An isoleucine on one helix of the target sat at the heart of this site, with loops from both antibody chains gathered around it. The target was an XRE family transcriptional regulator from Corynebacterium, possibly a single domain of it, and the binder was an antibody Fv. All structures and binding effects here were model predictions, and experiments might show otherwise.

The target sequence: MKNARECNSGRFLLSLNEIDLVKRRHKISTITELEGITGITRKTWREALATREPKPAVLQALAGLGARPNRVLVADDLQQAVA

The starting design: VH: QVQLVQSGAEVKKPGSSVKVSCKASGGTDDFLQFSWVRQAPGQGLEWMGWITLYSGNTNYAQKFQGRVIITADESSNTAYMELNSLKSEDTAVYYCAKIIIIRGKKKGKLEVGADFIWGQGTMVTVSS VL: DIVLTQTPLSLPVSLGDQASISCRSSQSPVHSDGNSYLHWYLQKPGQSPKLLIYKNSNRASGVPDRFSGSGSGTDFTLKISRVEAEDLGVYFCSQRQLLFMYTFGAGTKLELK

A model of the two together, with the target as the first chain:
Amino acid sequence: MKNARECNSGRFLLSLNEIDLVKRRHKISTITELEGITGITRKTWREALATREPKPAVLQALAGLGARPNRVLVADDLQQAVA
Amino acid sequence: QVQLVQSGAEVKKPGSSVKVSCKASGGTDDFLQFSWVRQAPGQGLEWMGWITLYSGNTNYAQKFQGRVIITADESSNTAYMELNSLKSEDTAVYYCAKIIIIRGKKKGKLEVGADFIWGQGTMVTVSS
Amino acid sequence: DIVLTQTPLSLPVSLGDQASISCRSSQSPVHSDGNSYLHWYLQKPGQSPKLLIYKNSNRASGVPDRFSGSGSGTDFTLKISRVEAEDLGVYFCSQRQLLFMYTFGAGTKLELK
Repeated sequence: MKNARECNSGRFLLSLNEIDLVKRRHKISTITELEGITGITRKTWREALATREPKPAVLQALAGLGARPNRVLVADDLQQAVA
Repeated sequence: QVQLVQSGAEVKKPGSSVKVSCKASGGTDDFLQFSWVRQAPGQGLEWMGWITLYSGNTNYAQKFQGRVIITADESSNTAYMELNSLKSEDTAVYYCAKIIIIRGKKKGKLEVGADFIWGQGTMVTVSS
Repeated sequence: DIVLTQTPLSLPVSLGDQASISCRSSQSPVHSDGNSYLHWYLQKPGQSPKLLIYKNSNRASGVPDRFSGSGSGTDFTLKISRVEAEDLGVYFCSQRQLLFMYTFGAGTKLELK
């Protein structure tokens, strides 16, 4: 349904920039390292980084790694939603 | 080598508050959080909460929610733990601690160690 | 909140004895990576706790092989095959949650008869 794209205007996605800053702060360079530190599987991390869907376990792990609450989510772009 | 140095012992009356400091020095910043753990005389360890220096995120154990305030000063690399409405059962040694990240032999292998670097402890005595 | 129940609370032994300490968790320490985040520490008088066993069964660096950890589900055991004088002290189990929160057991004091 094409008009369903308008419902995404209130959606938030994971900030890849904030995740990158968290990774650099802790000298984390790979998804395998994210798994080892957080206990969250590589598959879950790959999906989170690809889809940017803010699942609760990933948000909780990021908070514990020092991700900033006001920076860890960014508003979804309406043009991306219609593409 | 990271060292954690805590403020000195305190004697407090019931109903008052205490604020213990913990300064990290002499090492890298590869730590996840500053954690606070207490141990009453002859008793076990009780985890109280943590703070991240970078962002100030906190998480408190449910037992201490509403009575403990953990803060940090990133510029001085210092964390603080304040415990309010003190009672005699709050008499304990209060430790700050930082979790250690273990880097494996193979490239790209990390794990969160179960080990901590501990401060020397701060004795807080609550007596009438 | 997670509760770790250790038994016994006091374990009198003679040197050379085998010792066995139990830790039961109110909630499984297994995370989505399949690892059991259940750890064991020894605390000697006047010292901070020192890690013995991490993730159920892995010995920390420098820990003698007379120490072993095992268990599954919510029931975990630390065994000392032949107690030595340096092993005396209080043993704690600990469990890590996803938010890097920790719970400790009340401890088991290993002491001479």

Numbering ran sequentially along each chain. Antibody residues are marked heavy-chain or light-chain, and all others, like that isoleucine, I37, belong to the target. The starting design was the first lead.

## Step 1: Heavy-chain Q33P

Heavy-chain Q33, in CDR-H1, hydrogen-bonded to the backbone of G64. The predicted affinity of the Q33P variant, set against the current lead, came out behind. Proline only packed against G64, and heavy-chain S55 lost its bond to G66. New contacts nearby apparently could not repay those lost hydrogen bonds.

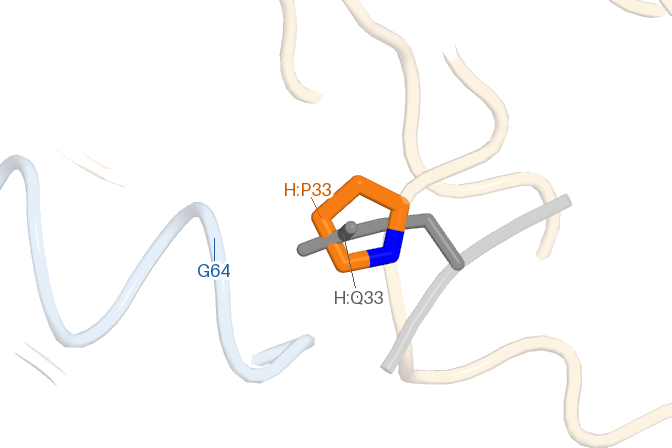
Heavy-chain Q33P beside G64, with the old side chain gray, the new one orange and target residues blue. The close-ups each come from a single predicted structure, whose polar contacts are dashed; some don't hold up in repeat predictions, and the text doesn't count them.

## Step 2: Heavy-chain F31Y

Heavy-chain F31 only grazed H26. For F31Y, the computed binding verdict was neutral. Tyrosine packed against R25, but trading one aromatic ring for another seemed to offer little, and the lead stood.

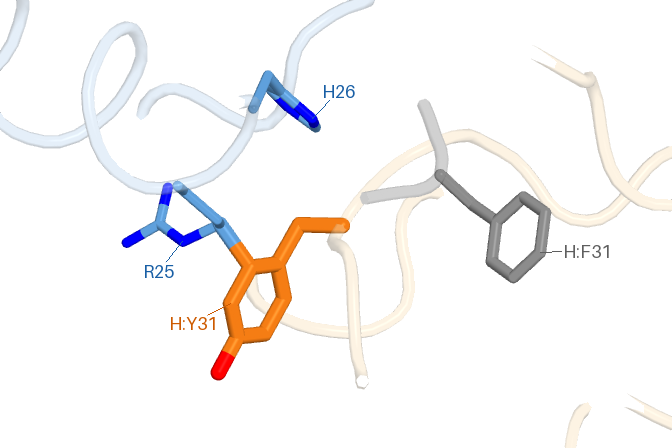
Heavy-chain F31Y near R25 and H26, with the old binder laid onto the new pose.

## Step 3: Heavy-chain V112E

Heavy-chain V112, in CDR-H3, rested on I37. In silico, the V112E variant's affinity was on par with the current lead. Glutamate hardly reached G36 and I37, but heavy-chain I101 now packed on I37, perhaps compensating. The change was not kept.

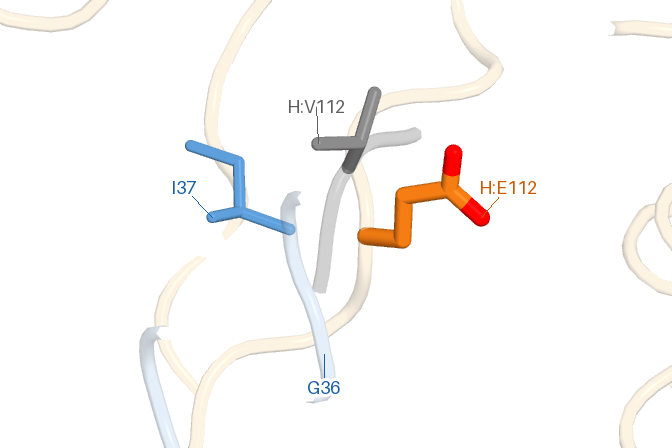
Heavy-chain V112E near G36 and I37.

## Step 4: Heavy-chain D29Y, light-chain D33S

Heavy-chain D29 had no stable contact, while light-chain D33 packed on E35 and G39 and shared a backbone hydrogen bond with G39. With both changes in place, the binder was predicted to underperform the current lead. Serine preserved those contacts and tyrosine made none. Heavy-chain R103 lost its bond to the K27 backbone, but the local contacts did not explain the decline.

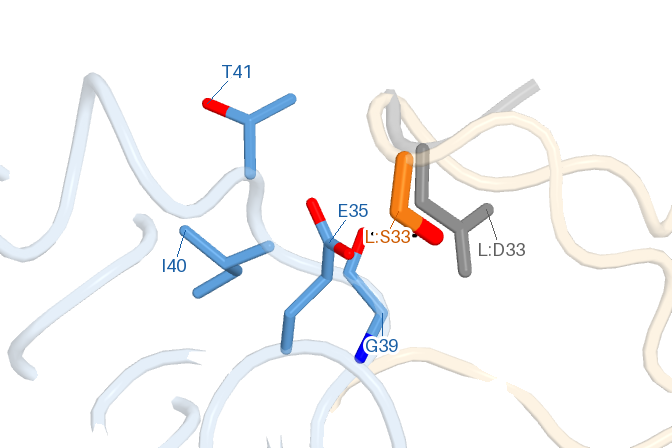
Light-chain D33S near E35, G39, I40 and T41.

## Step 5: Heavy-chain N57V, light-chain H31N

Heavy-chain N57, in CDR-H2, hydrogen-bonded to the backbones of A63 and A67; light-chain H31 brushed T38 and G39. The model pointed to impaired binding. Valine merely packed on A63, the new asparagine skimmed G39, and heavy-chain S55 let go of G66. Valine's side chain cannot hydrogen-bond, a plausible cause, though the changes were not separated.

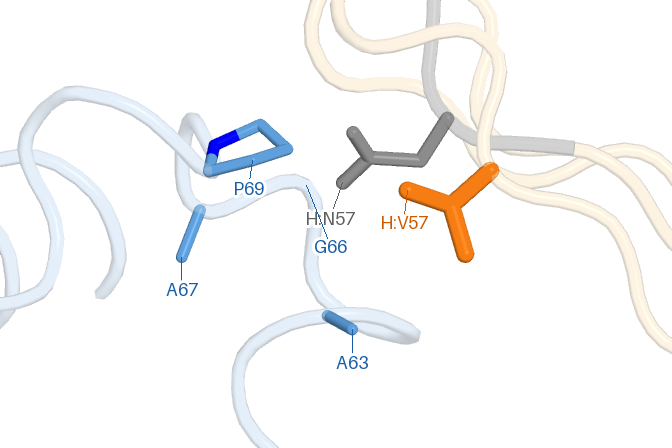
Heavy-chain N57V near A63, G66, A67 and P69.

## Step 6: Light-chain D33G and L98P

Light-chain D33 lay against E35 and G39, and light-chain L98, in CDR-L3, lightly touched T38 and I40. This pair's predicted affinity came out ahead, and it became the current lead. Both new residues made only faint contact, glycine with T41 and proline with T38. Heavy-chain I101 replaced heavy-chain L110 on I37. Removing an acid beside E35 might have helped, but the earlier pair containing light-chain D33S did that too, so altered loop shape was another candidate.

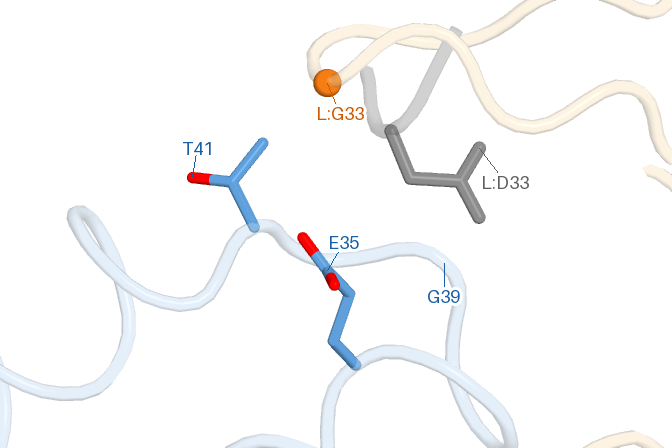
Light-chain D33G near E35, G39 and T41.

## Step 7: Light-chain Y37S and L99S

Light-chain Y37 hydrogen-bonded to the E35 backbone and packed on G39, while light-chain L99 leaned on Q60. The computed verdict on the two serines was favorable, and both were carried forward. Light-chain S37 had no lasting contact, light-chain S99 stayed on Q60, and light-chain P98 gained I40. Smaller side chains may have let CDR-L3 settle closer, and serine plausibly suited the polar Q60.

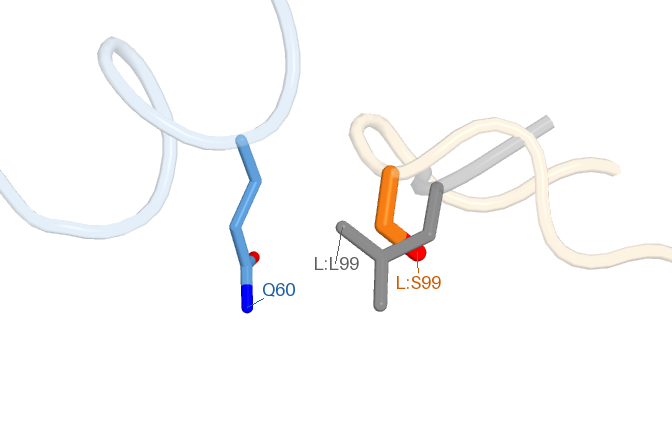
Light-chain L99S beside Q60.

## Step 8: Heavy-chain A114L, light-chain P98I

Heavy-chain A114 packed on I37, and light-chain P98 on I40. The variant's modelled affinity was level with the current lead, which stayed. Leucine kept I37, and isoleucine added A57 and A61 to I40, but light-chain S99 left Q60 and heavy-chain L32 left L65. The extra bulk seemed to trade one contact for another.

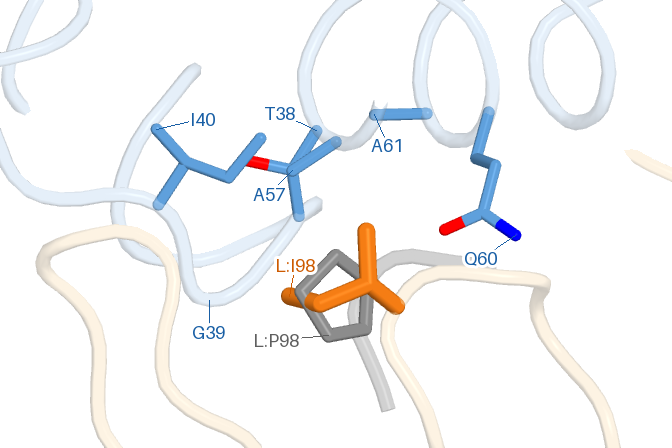
Light-chain P98I near I40, A57, Q60 and A61.

## Step 9: Heavy-chain Q33T, light-chain R96F

Heavy-chain Q33 hydrogen-bonded to the G64 backbone, and light-chain R96 to the I37 backbone. With these changes, the binder was expected to fall short of the current lead. Threonine retained the G64 bond, whereas phenylalanine only packed on T38. The lost bond to I37 was the likelier culprit, although heavy-chain R103 also released K27.

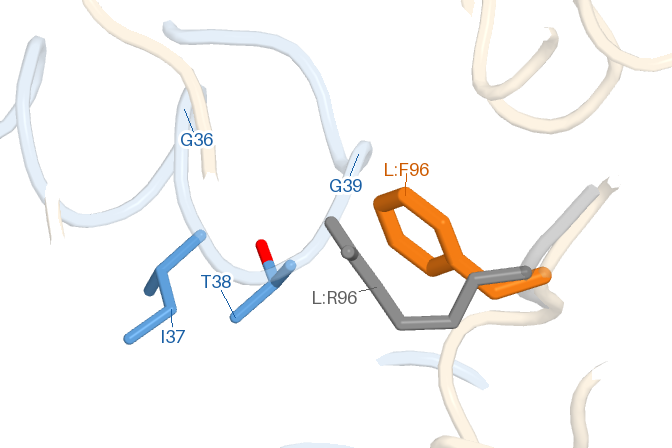
Light-chain R96F near G36, I37, T38 and G39.

## Step 10: Light-chain G33S

In the current lead, light-chain G33 now hydrogen-bonded to T41 through its backbone. The prediction for G33S was essentially unaltered binding, and glycine stayed. Serine lost that bonding and just skimmed I40, T41 and T44, suggesting that it contributed little.

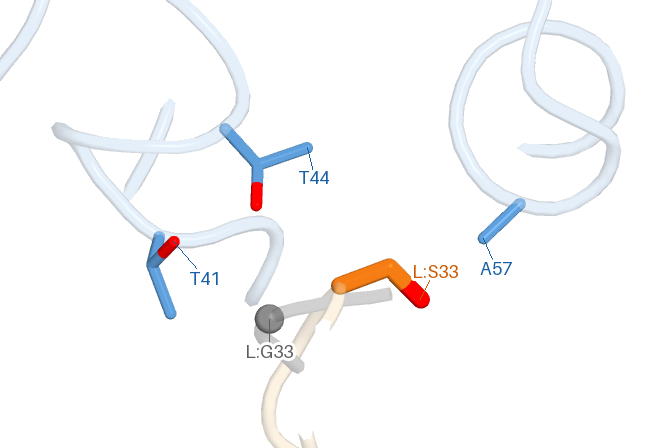
Light-chain G33S near T41, T44 and A57.

## Step 11: Light-chain G33Y

The same glycine, bonded to T41, next became tyrosine. Its computed affinity came out even with the current lead, which was retained. Tyrosine kept the bonding and packed on T44 and A57, while heavy-chain V112 slipped off I37. The position appeared to tolerate both small and large neutral residues.

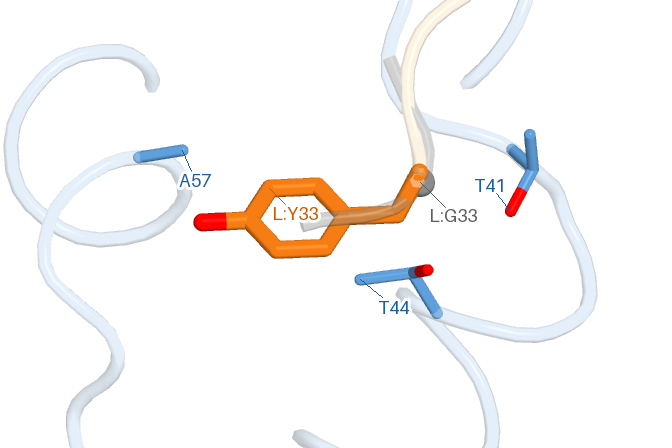
Light-chain G33Y near T41, T44 and A57.

## Step 12: Heavy-chain T52R

Heavy-chain T52 nestled against G64 and G66. For T52R, the predicted binding verdict was strongly unfavorable. The complex could not be placed with confidence, leaving no contacts to interpret. Glycines allow a very close approach, so there was probably no room for a long, charged arginine.

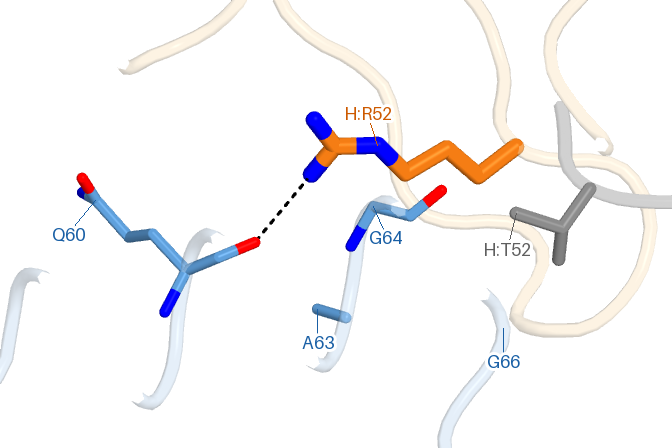
Heavy-chain T52R near A63, G64 and G66.

## Step 13: Heavy-chain S55L, light-chain G34D

Heavy-chain S55 packed on G66 and hydrogen-bonded to its backbone; light-chain G34 lay loosely by G39, I40 and T41. In silico, affinity declined sharply relative to the current lead. Leucine packed on R68 instead, aspartate grazed T41, and heavy-chain T52 lost G64. Replacing a small hydroxyl with bulk probably unsettled CDR-H2, though the aspartate could have shared the blame.

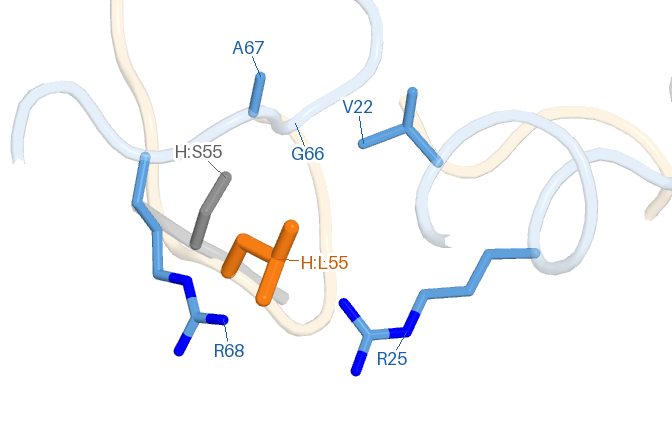
Heavy-chain S55L near R25, G66, A67 and R68.

## Step 14: Light-chain K55S and R96L

Light-chain K55 had a glancing contact with G36, and light-chain R96 held the I37 backbone. With both replaced, the binder was predicted to trail the current lead. Serine made no consistent contact and leucine scarcely reached I37. Both pairs that removed this arginine had now fallen behind, hinting that its hydrogen bond mattered.

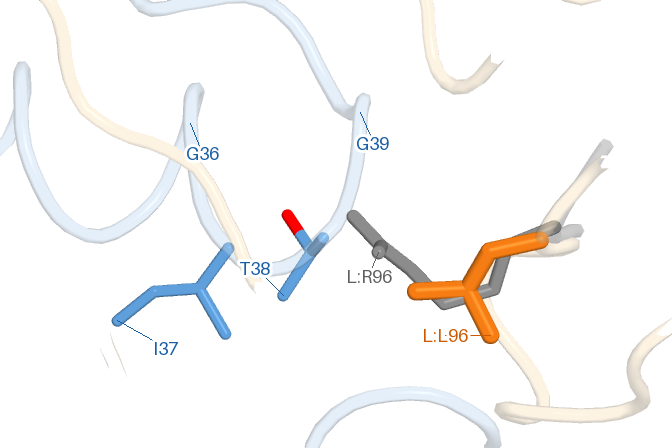
Light-chain R96L near G36, I37, T38 and G39.

## Step 15: Heavy-chain W50F, light-chain S99D

Heavy-chain W50 covered G64, and light-chain S99 sat against Q60. The model indicated severely impaired binding. Both replacements kept their partners, so the direct contacts did not explain the size of the drop. Elsewhere, heavy-chain contacts with K27, I37 and L65 disappeared. A smaller ring or a partly buried charge might have shifted the fit.

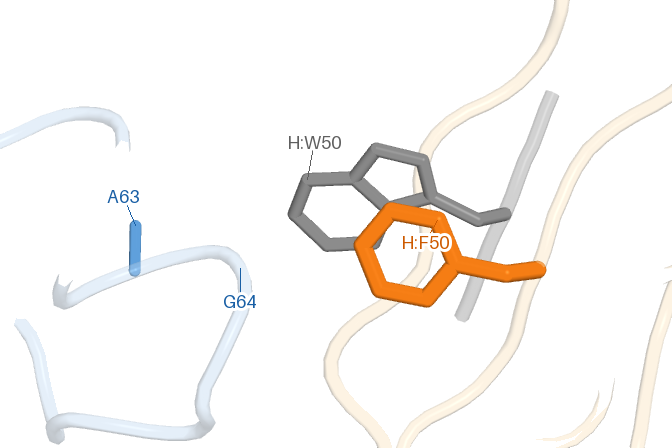
Heavy-chain W50F near A63 and G64.

## Step 16: Heavy-chain F31L

Heavy-chain F31 still made only marginal contact with H26. The predicted affinity of the F31L variant came out ahead, making it the current lead. Leucine packed on H26, I37 and L65, while heavy-chain L32 gave up L65 and heavy-chain V112 gave up I37. A compact, branched side chain apparently fitted a hydrophobic niche that neither phenylalanine nor tyrosine had entered.

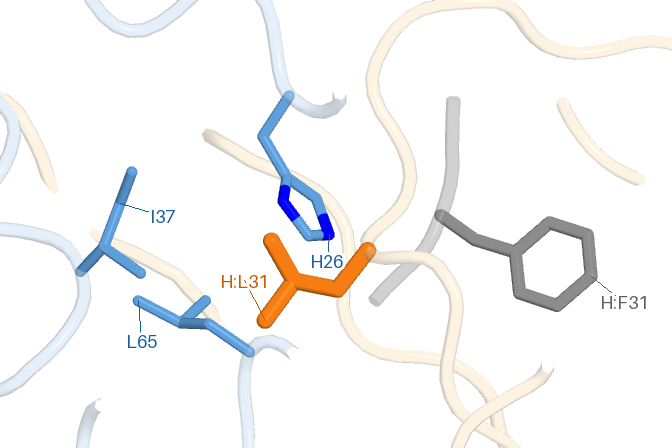
Heavy-chain F31L near H26, I37 and L65.

## Step 17: Heavy-chain I101L, light-chain F100L

Heavy-chain I101 packed on I37, and light-chain F100 spanned I37, A61, G64 and L65. The computed verdict on the two leucines was markedly unfavorable. Heavy-chain L101 kept I37 and added E33, but light-chain L100 exchanged I37 and A61 for T38, and heavy-chain L31 lost L65. Even a new salt bridge from light-chain K55 to E35 did not compensate. The aromatic ring probably filled this patch better, though its role was not isolated.

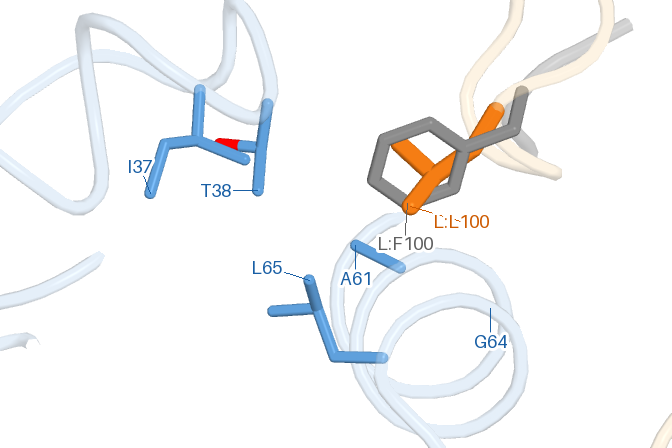
Light-chain F100L near I37, T38, A61, G64 and L65.

## What the predictions favored

The overall best came from step 16, carrying heavy-chain F31L and light-chain D33G, Y37S, L98P and L99S. It was predicted to bind far better than the start, with a confidently modelled interface.

The final design: VH: QVQLVQSGAEVKKPGSSVKVSCKASGGTDDLLQFSWVRQAPGQGLEWMGWITLYSGNTNYAQKFQGRVIITADESSNTAYMELNSLKSEDTAVYYCAKIIIIRGKKKGKLEVGADFIWGQGTMVTVSS VL: DIVLTQTPLSLPVSLGDQASISCRSSQSPVHSGGNSSLHWYLQKPGQSPKLLIYKNSNRASGVPDRFSGSGSGTDFTLKISRVEAEDLGVYFCSQRQPSFMYTFGAGTKLELK

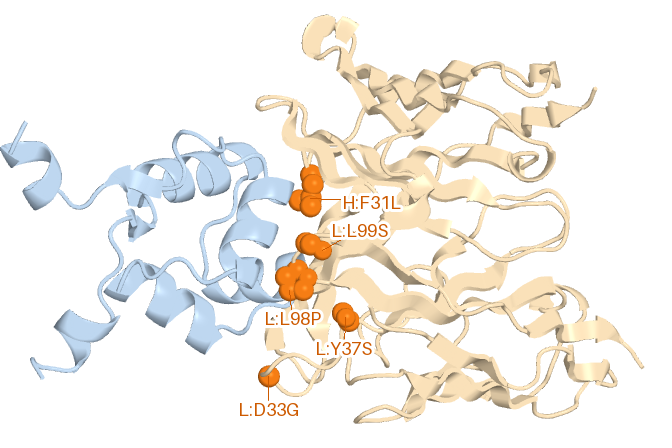
The final complex, with the target pale blue, the binder pale orange and side chains that differ from the start as orange spheres.

The predictions favored hydrophobic cover over I37 and L65, supplied by a leucine at heavy-chain 31 and an aromatic ring at light-chain 100, with heavy-chain I101 also on I37. Around that core, they favored polar side chains bonding to the target's backbone: heavy-chain Q33 to G64, heavy-chain S55 to G66, heavy-chain N57 to A63 and A67, and light-chain R96 to I37. The glycines G64 and G66 seemed to want a broad ring at heavy-chain 50 and small residues at heavy-chain 52 and 55. Serines at light-chain 37 and 99 were favored together, as were light-chain G33 and P98.

The predictions argued against crowding those target glycines, swapping backbone-bonding side chains for hydrophobic ones and, less certainly, adding acids at light-chain 34 or 99. Much of this rested on paired changes, with only the gain from heavy-chain F31L shown by itself.